# Side-chain swaps in a minibinder against a QdtA cupin protein

The target is the sugar 3,4-ketoisomerase QdtA cupin domain-containing protein from Bacteroidota.

Target sequence: MENLPKIIQGGAHTDQRGTIKFVNDFDMKQVRRFYCIVHPDISTIRAWRAHKLEQRWFYVSKGVFKVKLICIDDWENPNPVLAQQTIVLNAAENQVLHIPVGYASGLQALEEDSEMIIFADSDITNAKNDDYLFPVNYFGEWEE

Starting binder sequence: NIEEEFKKLEEEGKKALRELHKEVMKSKNSEIFAVYRALWAMLKEGFKNKKDVEEFRKFLRTLEKLLEEEQ

Folding the sequences together gives this model.
């Protein structure tokens, strides 16, 4: 199925000047915007934000994030007992998580001062009209 | 036929829950979310006997009461 989340694996190169981290297989042609989320500690839970038409790409630049994903079945009244997929993104692994259209996401840092860059394929005007929010416990208790 | 009757009751239950959805979305009470999820889980399992229907209706009344108390 083409509608499943997918890890895009990158790498790193180190010499005397430092390290270059790269994810060359991330095709950025569709990207229209990005933003950065910084969680200072592990107590903050950012859930649930969903997009019907927008694709997203998550890249952890510092620390570690736990990402929970739900494929939404009904945009007016989503079933609260939908399956959840959990993916841990670690900055040390140099990965990009591709999230297809139709997913809700929840985020929790697993280390202090973790940072994530989120790339998206809609501009800010269209994103405003494609933003669906659900309470943190709507799809079940958030379990660590 | 009894299987058809249970399926009709399941559809009535789904409609009732959909009508409460907006109020549930506004809640900050975890118990409301837990009861709402339990009701949907019962409908996913389906009604196999009269006891299942009675339990669903009891939980639905509980959800309605919790929503009223929250305002």
């Amino acid at each position: 199925m083409e509608n499943l989340p997918k890890i895009i694996q990158g790498g790193a190169h180190t010499d005397q000047r430092g390290t270059i981290k790269f994810v060359n297989d991330f095709d950025m042609k569709q990207v229209r915007r990005f933003y950065c989320i910084v969680h200072p500690d592990i107590s903050t839970i950012r859930a649930w934000r969903a997009h019907k038409l927008e694709q997203r790409w998550f890249y952890v630049s510092k620390g570690v994030f736990k990402v929970k994903l739900i494929c939404i079945d009904d945009w007016e009244n989503p079933n609260p007992v939908l399956a959840q997929q959990t993916i841990v993104l670690n900055a040390a692994e140099n990965q990009v998580l591709h999230i297809p259209v139709g997913y809700a996401s929840g985020l929790q840092a697993l280390e202090e001062d973790s940072e994530m860059i989120i790339f998206a394929d809609s501009d800010i005007t269209n994103a405003k009209n494609d933003d669906y929010l659900f309470p943190v416990n709507y799809f079940g208790e958030w379990e660590e | 036929n009894i299987e058809e009757e249970f399926k009709k009751l399941e559809e009535e239950g789904k409609k009732a829950l959909r009508e409460l959805h907006k109020e549930v979305m506004k809640s900050k009470n975890s118990e409301i979310f837990a009861v709402y999820r339990a009701l949907w889980a019962m409908l996913k399992e389906g009604f196999k006997n009269k006891k299942d229907v009675e339990e669903f209706r009891k939980f639905l009344r509980t959800l309605e009461k919790l929503l009223e108390e929250e305002q």

All structures and binding effects here are model predictions, and experiments might show something different.

## Design 1: H21N

His21, in the binder's first helix, touches target Asn77 and hydrogen-bonds to Tyr138 and the backbone of Glu76. What happens when it becomes asparagine?

Prediction: The swap is predicted to boost binding greatly, and this design becomes the baseline. Asn21 gives up the Glu76 bond but keeps the other contacts, while binder Met25 now reaches target Pro78. The smaller polar side chain may let the helix settle more snugly.

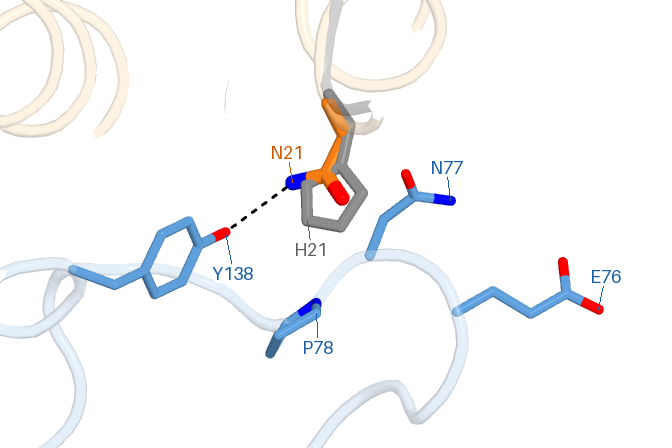
H21N near target Glu76, Asn77, Pro78 and Tyr138, with the old side chain gray, the new one orange and target residues blue. These views use one predicted model apiece and draw its polar contacts as dashes; some don't hold up in repeat predictions, and the text doesn't count them.

## Design 2: G46K

Binder Gly46 lies in a loop and has no lasting contact with the target. Does a lysine here matter?

Prediction: Binding is predicted to stay about the same, so the baseline stands. Lys46 also makes no stable contact, which probably explains the indifference.

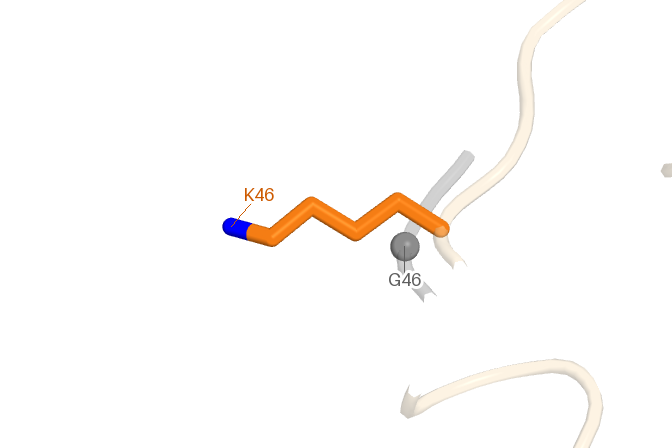
G46K, with no target residue near enough to draw.

## Design 3: N21A/R37E

Binder Asn21 meets target Asn77 and Tyr138. Arg37, in the second helix, lies against target Pro80, Val81, Phe139 and Gly140, hydrogen-bonds to the Asn137 backbone and forms a salt bridge with Glu141. How do alanine and glutamate fare in their places?

Prediction: The pair is predicted to be severely damaging and is dropped. No reliable binding arrangement emerges. Alanine cannot make the side-chain bond to Tyr138, and glutamate would bring negative charge near Glu141, so either could be responsible.

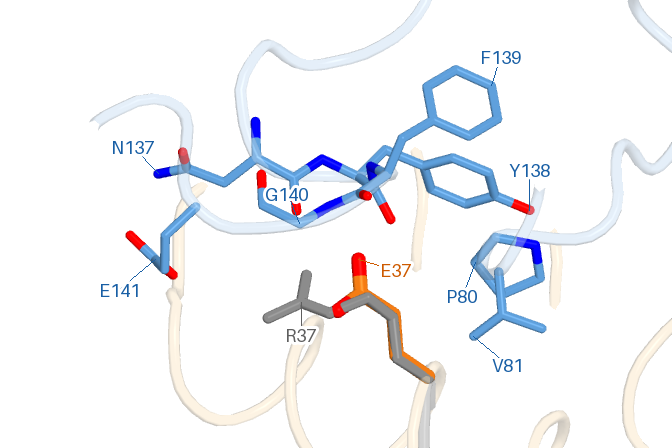
R37E, laid onto the earlier design's pose, near target Pro80, Val81 and Asn137 through Glu141.

## Design 4: R18H/R37T

Binder Arg18 rests against target Asn77 from the first helix, while Arg37 spans the loops around Pro80 and Asn137. What if they become histidine and threonine?

Prediction: Predicted binding is sharply diminished, and both arginines stay. The binder's placement becomes uncertain. Threonine is probably too short to span both target loops, though the histidine may contribute.

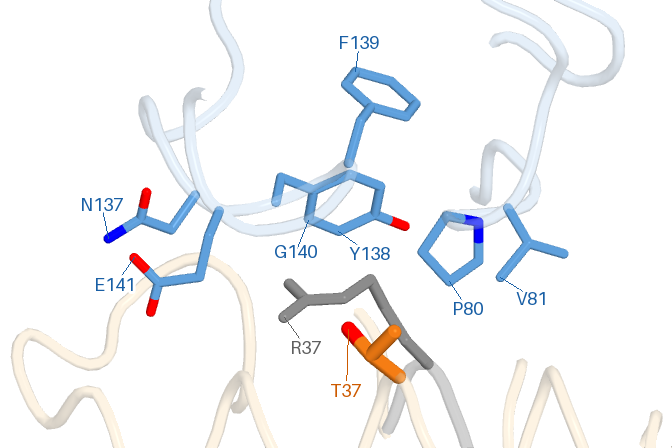
R37T near target Pro80, Val81 and Asn137 through Glu141.

## Design 5: Y36R/W40Y

In the binder's second helix, Tyr36 touches target Pro80 and Tyr138, and Trp40 also leans on Pro80. What do arginine and tyrosine do here?

Prediction: Together they are predicted to impair binding heavily, leaving the baseline in place. The complex has no dependable geometry. Aromatic faces pair well with proline, and removing one while shrinking the other may leave Pro80 poorly covered.

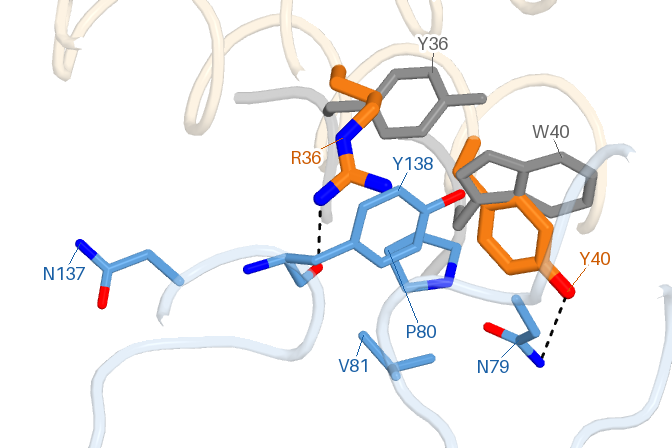
Y36R/W40Y near target Asn79, Pro80, Val81, Asn137 and Tyr138.

## Design 6: F33Y

Binder Phe33, in the second helix, nestles against target Pro135, Asn137 and Tyr138. What is the effect of adding a hydroxyl to its ring?

Prediction: Tyrosine is predicted to diminish binding and is not kept. It touches the same three residues, so the contacts do not explain the loss. Perhaps the hydroxyl is partly buried without a partner.

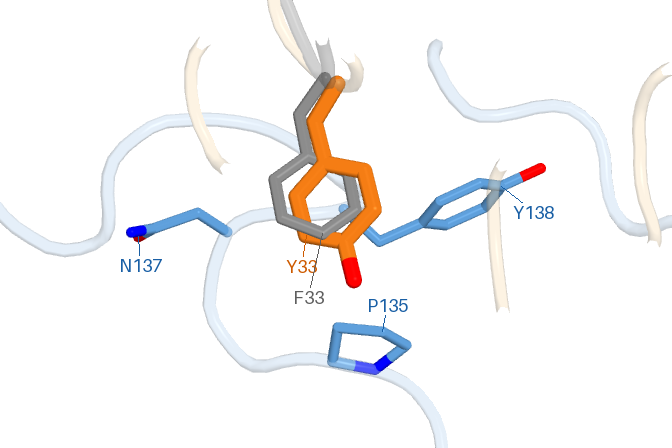
F33Y beside target Pro135, Asn137 and Tyr138.

## Design 7: M25N/Y36I

From the first helix, binder Met25 reaches target Pro78, Phe134, Pro135 and Tyr138, while Tyr36 touches Pro80 and Tyr138. How does the design respond to asparagine and isoleucine?

Prediction: A steep loss of binding is predicted, and neither swap is retained. The binder cannot be placed with confidence. Short, polar asparagine seems ill suited to Met25's hydrophobic patch, but its effect cannot be separated from the isoleucine's.

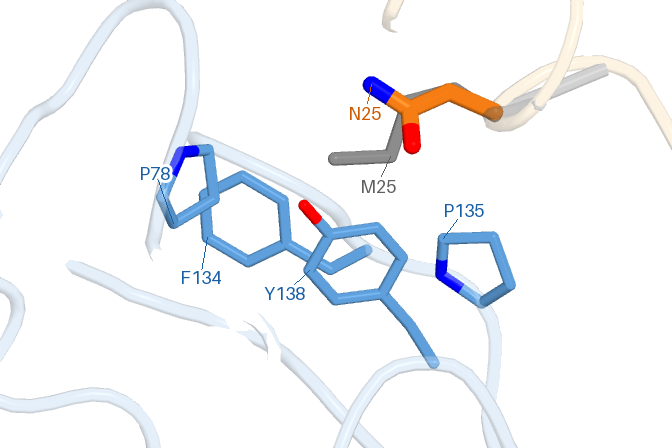
M25N, laid onto the earlier design's pose, near target Pro78, Phe134, Pro135 and Tyr138.

## Design 8: F33M

What if binder Phe33 trades its ring, which meets target Pro135, Asn137 and Tyr138, for methionine's flexible chain?

Prediction: This single swap is predicted to be highly damaging, so Phe33 remains. No convincing complex forms. Hydrophobicity alone appears insufficient, and the flat, rigid ring may be what fits.

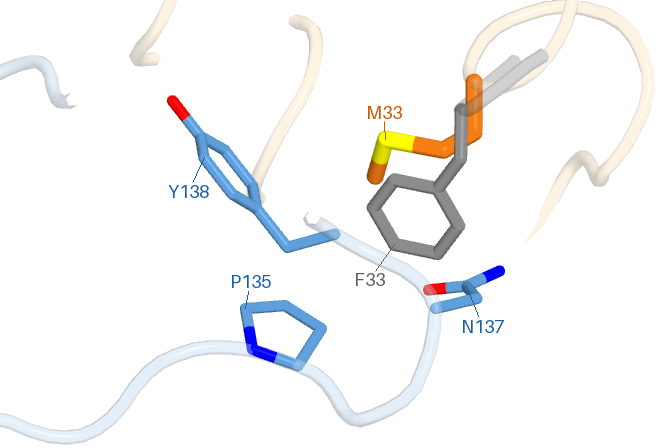
F33M beside target Pro135, Asn137 and Tyr138.

## Design 9: R18K/Y36R

Binder Arg18 contacts target Asn77, and Tyr36 contacts Pro80 and Tyr138. What follows when they become lysine and arginine?

Prediction: The combination is predicted to impair binding severely and is set aside. The binding mode is unresolved. Y36R also appears in design 5, suggesting that a long, charged side chain fits poorly there, although neither design tests it alone.

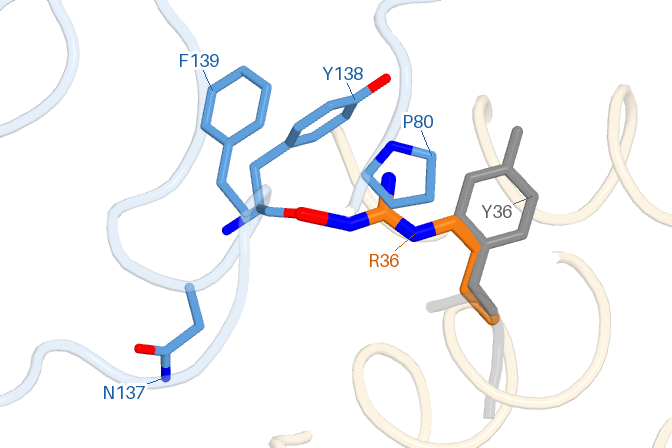
Y36R near target Pro80, Asn137, Tyr138 and Phe139.

## Design 10: S30K/K44Q

At opposite ends of the binder's second helix, Ser30 in the baseline only grazes target Asn137 and Glu141, and Lys44 just brushes Val81. What do lysine and glutamine change?

Prediction: These swaps are predicted to improve binding, and both enter the baseline. Lys30 lies against Asn137, and Gln44 hydrogen-bonds to target Asn79. Binder Arg37 loses its salt bridge with Glu141, but firmer contacts at the helix ends may outweigh that. Neither swap can be credited alone.

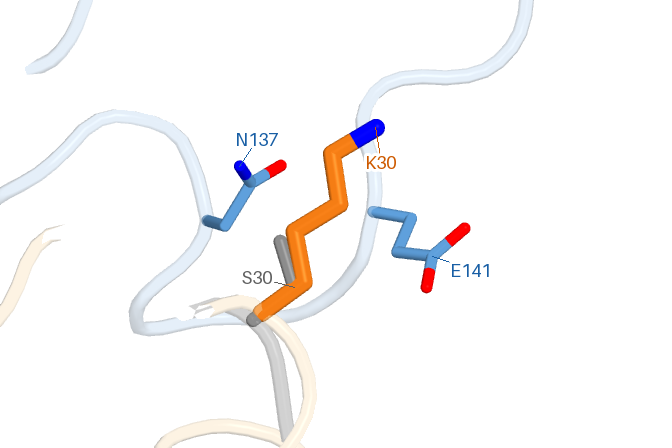
S30K near target Asn137 and Glu141.

## Design 11: F33I

How does branched isoleucine compare with binder Phe33 against target Pro135, Asn137 and Tyr138?

Prediction: Isoleucine is predicted to diminish binding greatly and is discarded. Of the three, it reaches only Asn137, a residue that binder Lys30 no longer touches. Binder Arg37 exchanges its bond to the Asn137 backbone for bonds to the backbones of target Pro80, Tyr138 and Phe139. These apparently cannot make up for the missing ring.

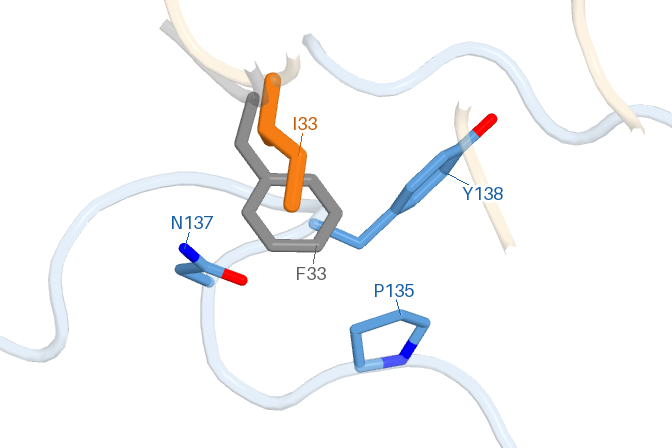
F33I beside target Pro135, Asn137 and Tyr138.

## Design 12: R18L

Binder Arg18 touches only target Asn77. What happens with an uncharged leucine?

Prediction: The swap is predicted to be tolerated, without a clear gain, so the baseline keeps arginine. Leu18 makes the same contact, suggesting that it does not depend on positive charge.

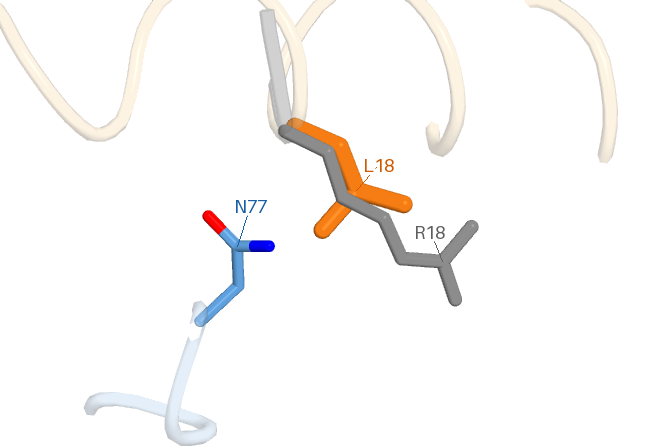
R18L next to target Asn77.

## Design 13: F33L/Q44D

Binder Phe33 meets target Pro135, Asn137 and Tyr138, and Gln44 hydrogen-bonds to Asn79. How do leucine and aspartate perform?

Prediction: Binding is predicted to be badly impaired, and the baseline is unchanged. The modelled placement is unreliable. Losing the ring may be enough, as in designs 8 and 11, though the shorter, charged aspartate could also miss Asn79.

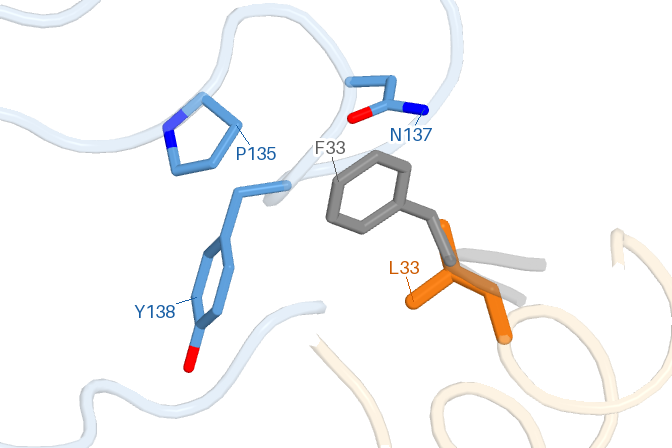
F33L beside target Pro135, Asn137 and Tyr138.

## Design 14: E5R/E68K

Binder Glu5 and Glu68, in the first and third helices, make no persistent target contact. Does reversing both charges have an effect?

Prediction: Predicted binding is essentially unchanged, and the swaps are not adopted. Neither new residue engages the target, so their charges probably lie too far away to matter.

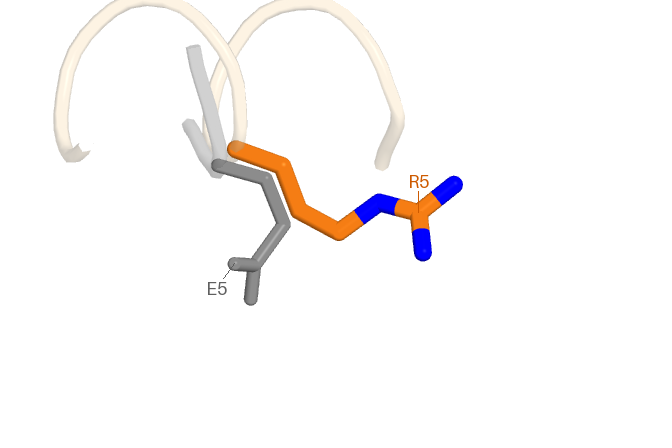
E5R, with no target residue within drawing range.

## Design 15: R37N/Q44E

Binder Arg37 touches target Pro80, Val81, Phe139 and Gly140 and bonds to the Asn137 backbone, while Gln44 bonds to Asn79. What if they become asparagine and glutamate?

Prediction: The pair is predicted to be very damaging and goes no further. No trustworthy arrangement is found. Asparagine lacks arginine's reach, and glutamate adds negative charge near target loops that already carry acidic residues. Either may contribute.

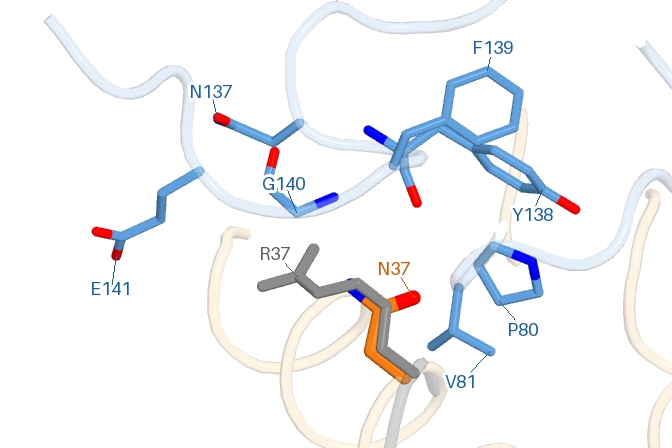
R37N near target Pro80, Val81 and Asn137 through Glu141.

## Design 16: R18K/Y36N

Binder Arg18 sits against target Asn77, and Tyr36 against Pro80 and Tyr138. What results from lysine and asparagine?

Prediction: This pairing is predicted to be advantageous and becomes the baseline. Lys18 keeps the Asn77 contact, Asn36 only skims Pro80 and Tyr138, and binder Trp40 now also meets target Asn79. Less bulk at 36 may give Trp40 room to settle, though neither swap is isolated. Since design 9 shares R18K, the contrast there points further to Arg36 as a liability.

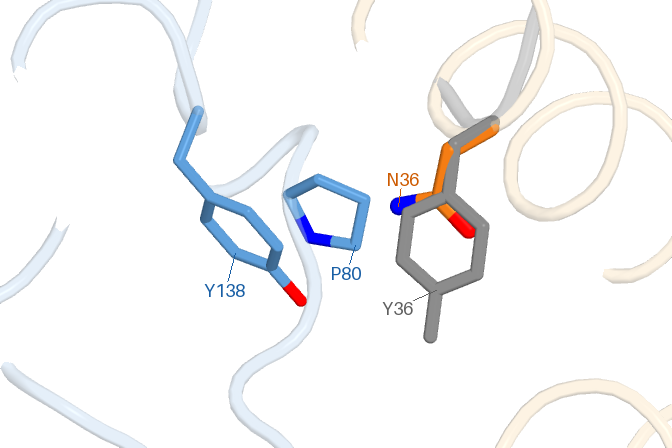
Y36N near target Pro80 and Tyr138.

## Design 17: V24F/W40M

Binder Val24, in the first helix, touches target Tyr138, and Trp40 covers Asn79 and Pro80. What do phenylalanine and methionine do in their places?

Prediction: They are predicted to diminish binding drastically, so the baseline holds. The binder's position is left in doubt. Phenylalanine may crowd Tyr138, methionine may cover Pro80 poorly, or both.

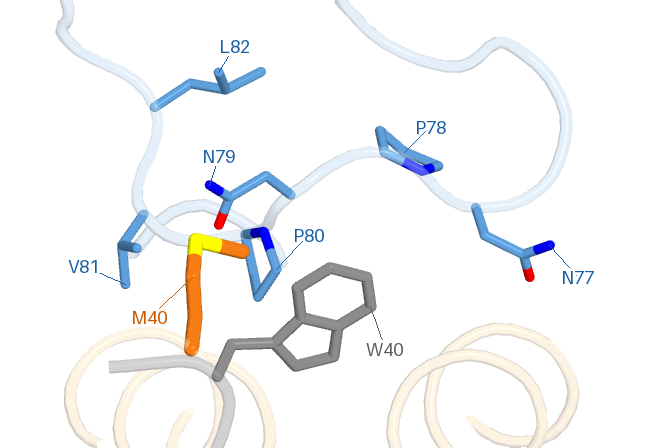
W40M, laid onto the earlier design's pose, near target Asn77 through Leu82.

## The resulting binder

Design 16 is the best overall. It carries R18K/H21N/S30K/Y36N/K44Q, has a confidently modelled interface and is predicted to bind far better than the start.

Final binder sequence: NIEEEFKKLEEEGKKALKELNKEVMKSKNKEIFAVNRALWAMLQEGFKNKKDVEEFRKFLRTLEKLLEEEQ

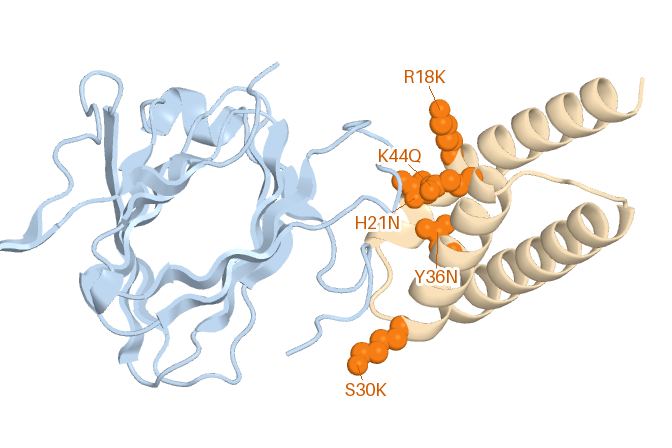
The final complex, with the target pale blue, the binder pale orange and side chains that differ from the start as orange spheres.

## What does this target want from a binder?

The predictions favor two helices that cover the target's Asn77–Val81 loop and Phe134–Gly140 stretch. The clearest preferences, each supported by single swaps, are at binder positions 21 and 33. Asparagine suits 21, finally hydrogen-bonding to target Asn77 and Tyr138. Phenylalanine suits 33, where tyrosine is predicted to cost binding and methionine or isoleucine to cost much more.

They also favor keeping the binder's hydrophobic Val24 and Met25 by target Tyr138, the long Arg37 across both loops and the broad Trp40 over Pro80, though these were changed only in pairs. At the edges, binder Lys30 and Gln44 are favored together, as is a small Asn36 alongside Lys18. Position 18 also accepts leucine, and the swaps at 5, 46 and 68 make little difference.

Paired swaps suggest avoiding shorter side chains at 37, arginine at 36 and acidic residues at 44. Overall, the predictions favor good fit over extra bonds, since the favored designs give up a hydrogen bond to target Glu76 and a salt bridge to Glu141.